# A minibinder for an orphan protein of Pseudoalteromonas tunicata

The target is an orphan protein, or possibly one domain of it, from Pseudoalteromonas tunicata. Its site consists mainly of helical segments from near the two ends of the chain.

Target sequence: MERDVKTRDKEEIYEKGLTLALSGYQLIEASLKLYLRNYFNIARYLISDQLYFGFDGKDYDNAPLGKLVSVFAKTCPDNNLVSELKAEISHRNHIAHQAALNLYRKEPLPKEQFSELSDEIENHSRNITSLLSRLNEINQQLKSRFE

Starting binder: MAEEFLEEAKEALDEGDMEMAAFYLLMVLNMLMLAGMDSEELEEYIDVAKSAKKKIESALEELEESDDDDDEDELEEVLEEAIDEVEEILEEIQ

Co-folded model of the target and the binder:
Amino acid sequence: MERDVKTRDKEEIYEKGLTLALSGYQLIEASLKLYLRNYFNIARYLISDQLYFGFDGKDYDNAPLGKLVSVFAKTCPDNNLVSELKAEISHRNHIAHQAALNLYRKEPLPKEQFSELSDEIENHSRNITSLLSRLNEINQQLKSRFE
Amino acid sequence: MAEEFLEEAKEALDEGDMEMAAFYLLMVLNMLMLAGMDSEELEEYIDVAKSAKKKIESALEELEESDDDDDEDELEEVLEEAIDEVEEILEEIQ
């Protein structure tokens, strides 16, 4: 059965999509911090009887997203995941800037511009949710190996 | 935040925007999975969230490949079931 899937306003899709994407970057950050805390705690547990290991997961609790990704890249053997994560995160500041401009916009944008903007943000949201799912899986695998 | 995205998913579904409803739900399920990995009390919800995510992702993939009306109906049913599951989980957590 055909649905009238074009009832939603493109402006509304764009605005809600900005919130979704920004929240997704925050969740990626949280997922990376959880991973690194567990990774270094496991490394310390496995090595501490043999070698002094002074790294603590707390060192990254306040680290910026770029640093979190850089350290994650040294702990994760999945090069495709690391590459895709870096590529998507490079758009974070652009999306945050768009959200700020949209919040303080004094004039409405042309309808055609919202179509392009909503398509762009939907694509970012799709990439972000895929990355989160993969990060969740890696976090679960790490936890299960330690326990 | 999870309740806010759940309400956004319901709104999107009511308006017929299956893809946005799916993305909001996937976000909620990611939140639940992260919470379960961080908390023993919530650990039991990891497998439920993982299963629901797989169903949504599979239904989205089939829709992208075929553009079939039957695939849209299937996605809608999967989304409705996932919303009911998430509502039950959030009620139990509270």

All complexes here are modelled, and all outcomes are predicted from them rather than measured. Each mutant derives from, and is compared with, the incumbent, the best design so far. Residues belong to the binder unless assigned to the target.

## 1. L34A + K53F + D69E

Leu34, Lys53 and Asp69, in helices 2, 3 and 4, have no lasting target contacts. Replacing them makes the modelled interaction far weaker. The mutant cannot be placed reliably on the target, so contacts offer no explanation.

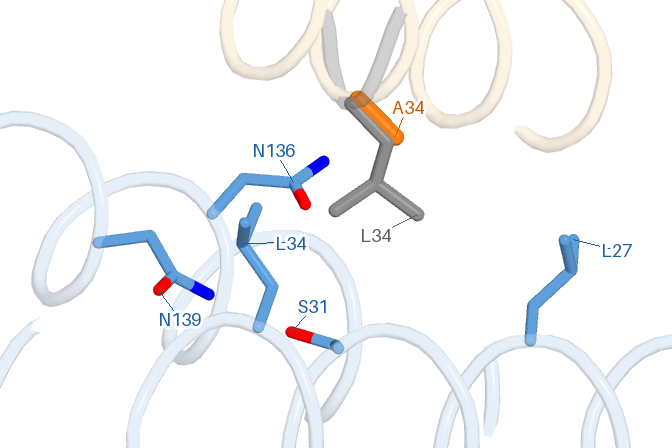
L34A overlaid on the earlier pose near target Leu27 and Ser31, with the old side chain gray, the new orange and the target blue. In every panel, a dashed line is a polar contact in that particular model; only those that persist from model to model count as bonds in the text.

## 2. Y24Q + L34D + E72K

Tyr24 and Leu34 in helix 2 and Glu72 in helix 4 lack stable target partners. The mutations are predicted to be neutral, and the starting design remains. In a shifted pose, Gln24 hydrogen-bonds to target Asn136, Asp34 meets target Leu20, and salt bridges form to target Lys143. Desolvation may offset these polar gains.

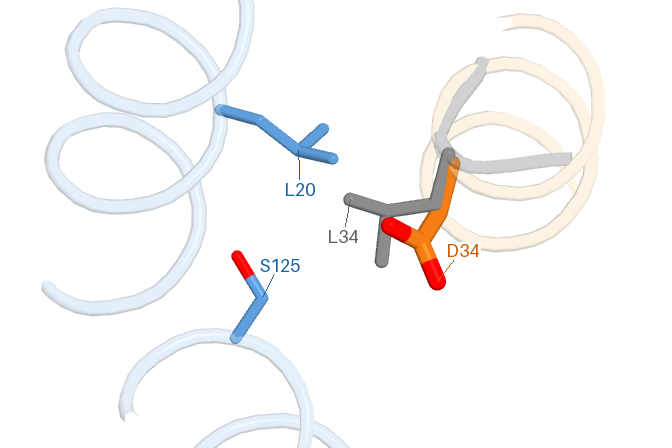
L34D near target Leu20 and Ser125, with the old binder overlaid on the new pose.

## 3. A12F + E61D

Neither Ala12 in helix 1 nor Glu61 in helix 3 engages the target. This pair is expected to enhance affinity greatly and is carried forward. The binder shifts: Phe12 and Met20 lie against target Lys16, Tyr24 hydrogen-bonds to that lysine's backbone, and Phe23 meets target Leu20. Asp61 has no partner. The new pose may matter more than either side chain.

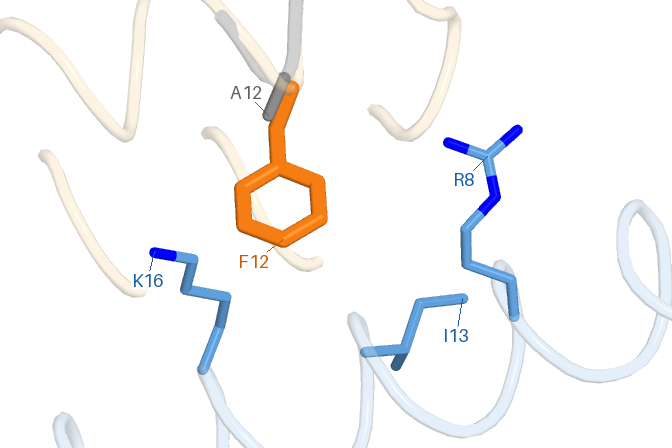
A12F with target Arg8, Ile13 and Lys16.

## 4. E19R + Y24H

In helix 2, Glu19 pairs with target Arg126 but lies near the like-charged target Glu122. Tyr24 touches target Lys16 and Leu20. The modelled interaction gets stronger, giving a new incumbent. Arg19 only grazes target Glu122 and His24 retains just target Leu20, while Met20 and Phe23 lose their recent contacts. Relief of repulsion between the acids may contribute, though neither mutation is tested alone.

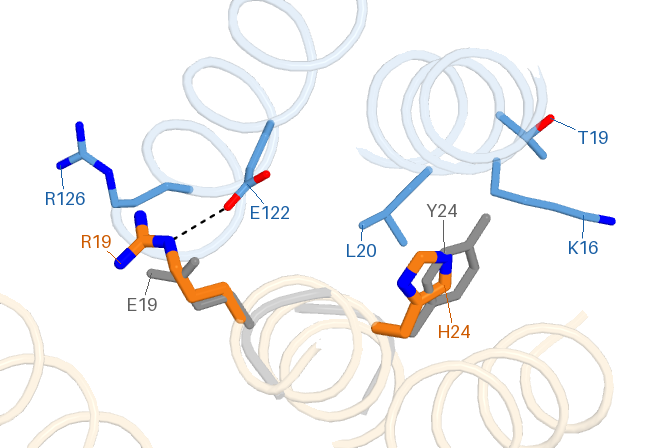
Y24H and E19R with target Lys16, Leu20, Glu122 and Arg126.

## 5. D14L + M33Q + L34F

Asp14 in helix 1 has no target partner. In helix 2, Met33 touches target Asn136, and Leu34 covers target Leu27, Ala30 and Ser31. The set is predicted to be beneficial, and all three are kept. Gln33 adds a hydrogen bond to target Gln140, Phe34 extends to target Leu34, and Asn30 bonds to the backbone of target Thr129. Leu14 stays free. Better polar pairing may outweigh contacts lost elsewhere.

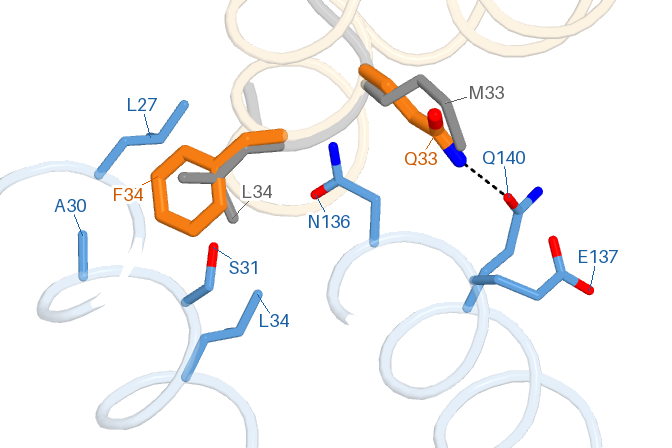
L34F and M33Q with target Leu27, Leu34, Asn136 and Gln140.

## 6. L14Y + F34L

Leu14 is unengaged, while Phe34 covers the target patch from Leu27 to Leu34. Predicted affinity hardly moves, so the incumbent stays. The restored leucine reaches the same residues, and Tyr14 touches target Met1. The patch apparently does not require an aromatic ring.

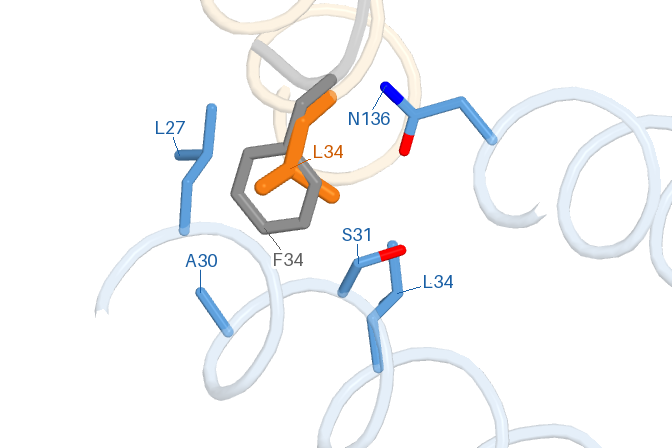
F34L with target Leu27, Ala30, Ser31 and Leu34.

## 7. M27H + M37I

In helix 2, Met27 rests on target Leu20, Gly24 and Leu132, and Met37 on target Asn136, Asn139 and Gln140. The modelled interaction is essentially unchanged. His27 keeps target Leu20, meets target Leu27 and hydrogen-bonds to target Ser23, perhaps compensating for lost packing. Ile37 preserves the methionine's contacts.

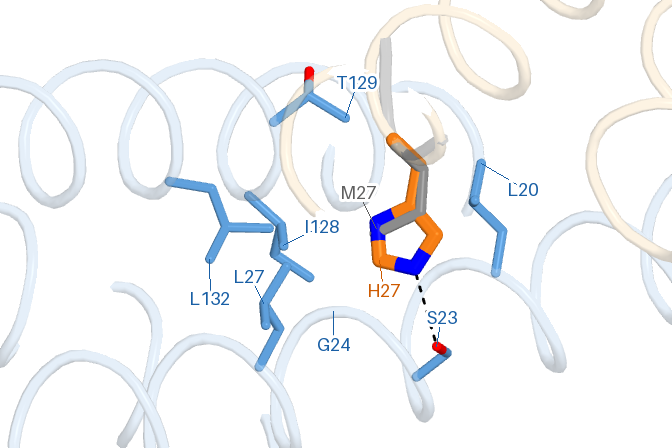
M27H with target Leu20, Ser23, Leu27 and Leu132.

## 8. G16E + F23Q + L26I

Gly16 sits unengaged in a loop. In helix 2, Phe23 spans target Glu122, Ser125 and Arg126, and Leu26 touches target Thr129. These mutations are expected to reduce affinity. Gln23 retains only target Arg126, whereas Ile26 keeps its partner and Glu16 reaches target Val5. Losing the ring's broad surface is a plausible cause, though not an isolated one.

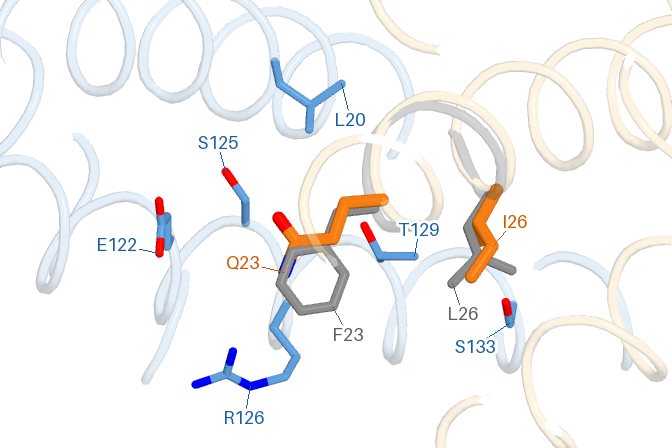
F23Q and L26I with target Glu122, Ser125, Arg126 and Thr129.

## 9. F12M + N30F

Phe12 lies against target Arg8 and Lys16. Asn30, in helix 2, touches target Leu132 and hydrogen-bonds to target Thr129, Ser133 and Asn136. The prediction is that the pair is deleterious. Met12 keeps both partners. Phe30 gains target Leu27 but forfeits the side-chain hydrogen bonds, and Phe34 loses that same leucine. A bulky ring probably fits this polar spot poorly.

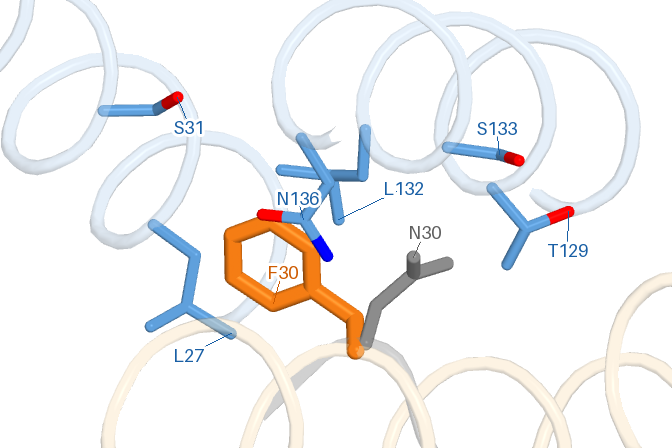
N30F with target Leu27, Thr129, Ser133 and Asn136.

## 10. F34L + D38K + K50R

Phe34 occupies its patch, Asp38 in helix 2 brushes target Leu34, and Lys50 in helix 3 hydrogen-bonds to target Gln140. No real change in affinity is expected. Leu34 retains only target Ala30 and Ser31, but Lys38 meets target Leu34, Met31 meets target Leu27, and Arg50 pairs with target Glu137. Neighbors seem to cover for the smaller side chain.

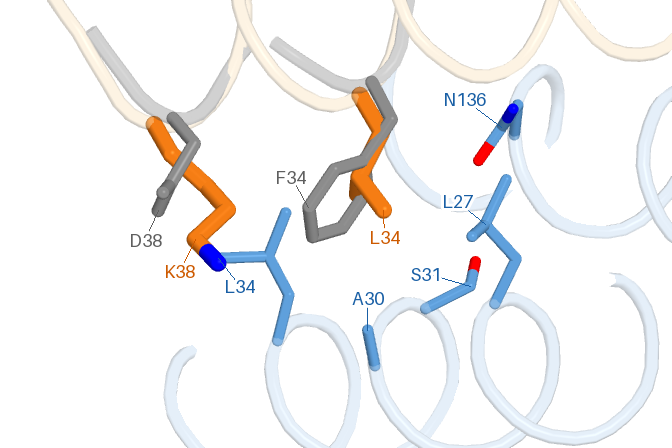
F34L and D38K with target Leu27, Ala30, Ser31 and Leu34.

## 11. F12S + M37L + E64D

Phe12 contacts target Arg8 and Lys16, Met37 lies along target Asn136, Asn139 and Gln140, and Glu64 in helix 3 pairs with target Arg126. The combination is predicted to be neutral. Asp64 keeps the salt bridge, and Leu37 keeps the packing but loses a backbone hydrogen bond to target Lys143. Ser12 disengages, suggesting that Phe12 is dispensable in this background.

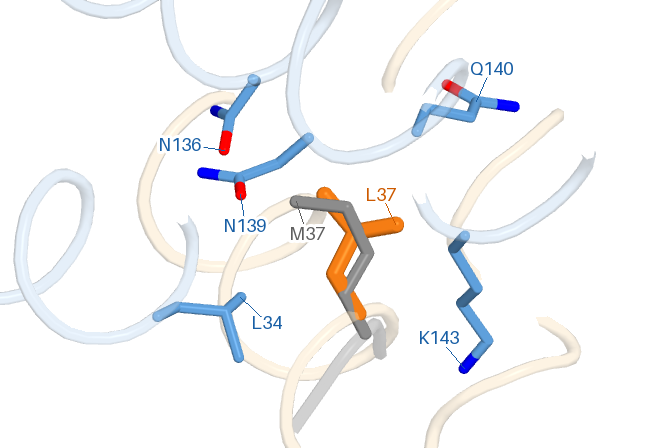
M37L with target Asn136, Asn139, Gln140 and Lys143.

## 12. R19N + M20K

In the incumbent, Arg19 forms a salt bridge with target Glu122 close to the like-charged target Arg126, and Met20 touches the same glutamate. Modelled binding holds level. Asn19 hydrogen-bonds to that glutamate, while Lys20 takes over the salt bridge and reaches target Ile13. Either position can apparently supply the charge.

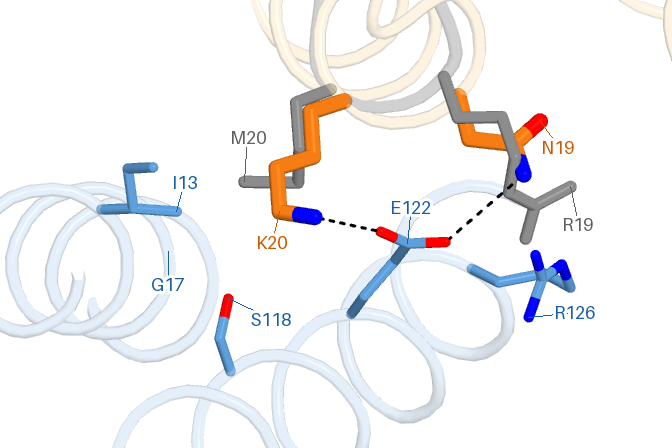
M20K and R19N with target Ile13, Glu122 and Arg126.

## 13. G16R + F23Y

Gly16 has no partner, and Phe23 lies across target Glu122, Ser125 and Arg126. Affinity is expected to stay about the same. Arg16 remains free and Tyr23 preserves those contacts. Set beside mutant 8, this supports a preference for a ring.

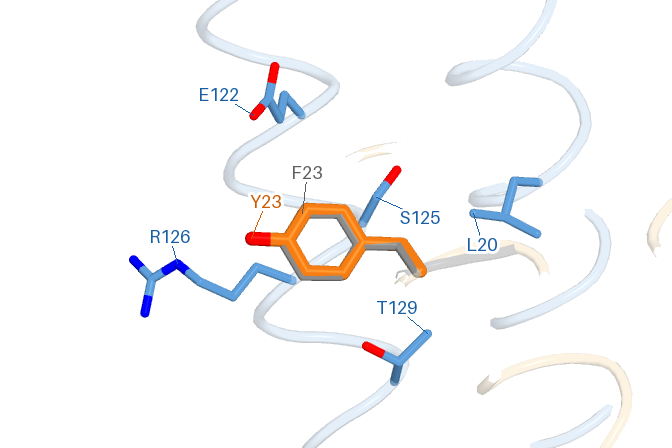
F23Y with target Glu122, Ser125 and Arg126.

## 14. F12M + M27I

Phe12 meets target Arg8 and Lys16, and Met27 meets target Leu20, Gly24 and Leu132. The predicted effect is neutral. Met12 keeps target Lys16, and Ile27 settles on target Leu20 and Thr129. Tolerance of F12M here points to N30F as the likelier liability in mutant 9.

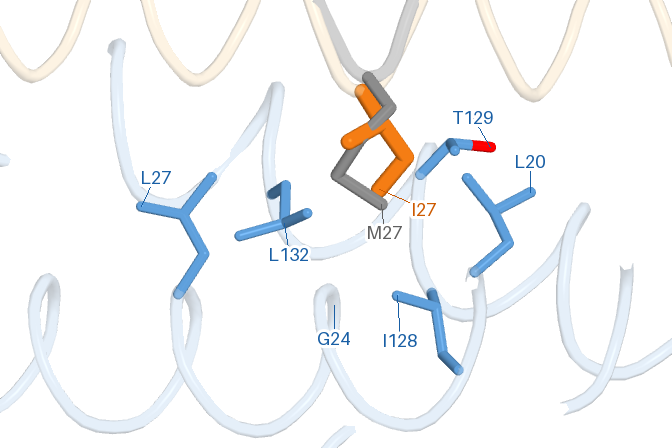
M27I with target Leu20, Gly24, Thr129 and Leu132.

## 15. L14F + N30S

Leu14 is free, whereas Asn30 hydrogen-bonds to target Thr129, Ser133 and Asn136. The modelled interaction is about as strong as before. Ser30 keeps only packing against target Leu132 and a backbone bond to target Asn136, to which Gln33 now also bonds. Phe14 skims target Asp4. Modest size may matter more at position 30 than any particular hydrogen bond.

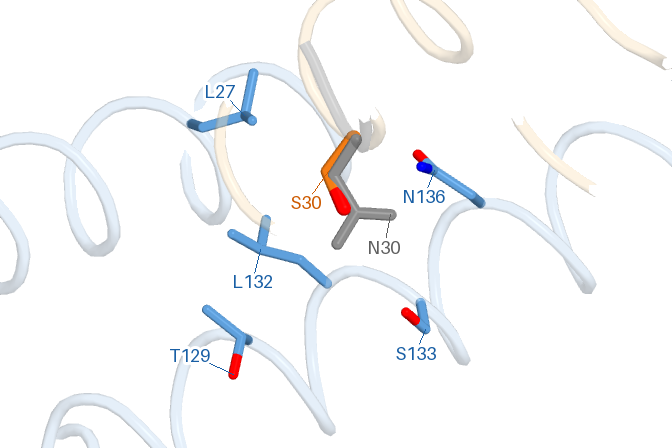
N30S with target Thr129, Leu132, Ser133 and Asn136.

## What the target asks of a binder

The best design is mutant 5, carrying A12F + D14L + E19R + Y24H + M33Q + L34F + E61D. Its modelled interaction is far stronger than the starting binder's, and its interface is predicted with confidence.

Final binder: MAEEFLEEAKEFLLEGDMRMAAFHLLMVLNMLQFAGMDSEELEEYIDVAKSAKKKIESALDELEESDDDDDEDELEEVLEEAIDEVEEILEEIQ

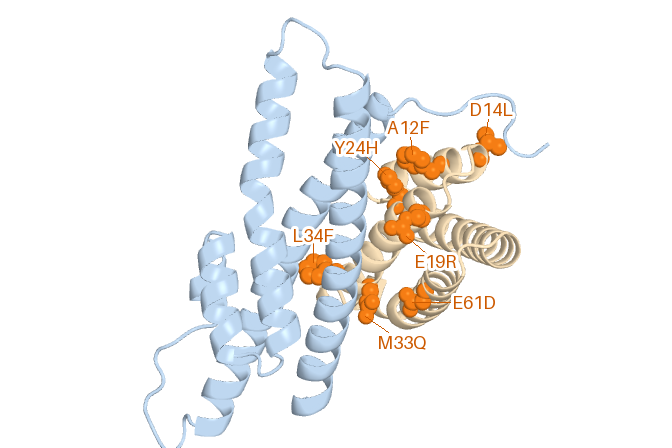
The final complex, with the target pale blue, the binder pale orange and mutated side chains as orange spheres.

Helix 2 carries most of the interface. The predictions favor an aromatic ring at binder position 23, a small polar residue at 30, and hydrophobic side chains at 34 and 37, with Gln33 hydrogen-bonding alongside. Near target Glu122, they favor a positive charge at 19 or 20 over an acid at 19. On the flanks, Glu8, Glu15 and Glu64 meet the target's basic residues.

Positions 12, 14 and 27 accept varied chemistry once the pose is established. The changes to avoid, as inferred from combined mutations, are glutamine in place of the ring at 23 and a bulky aromatic at 30.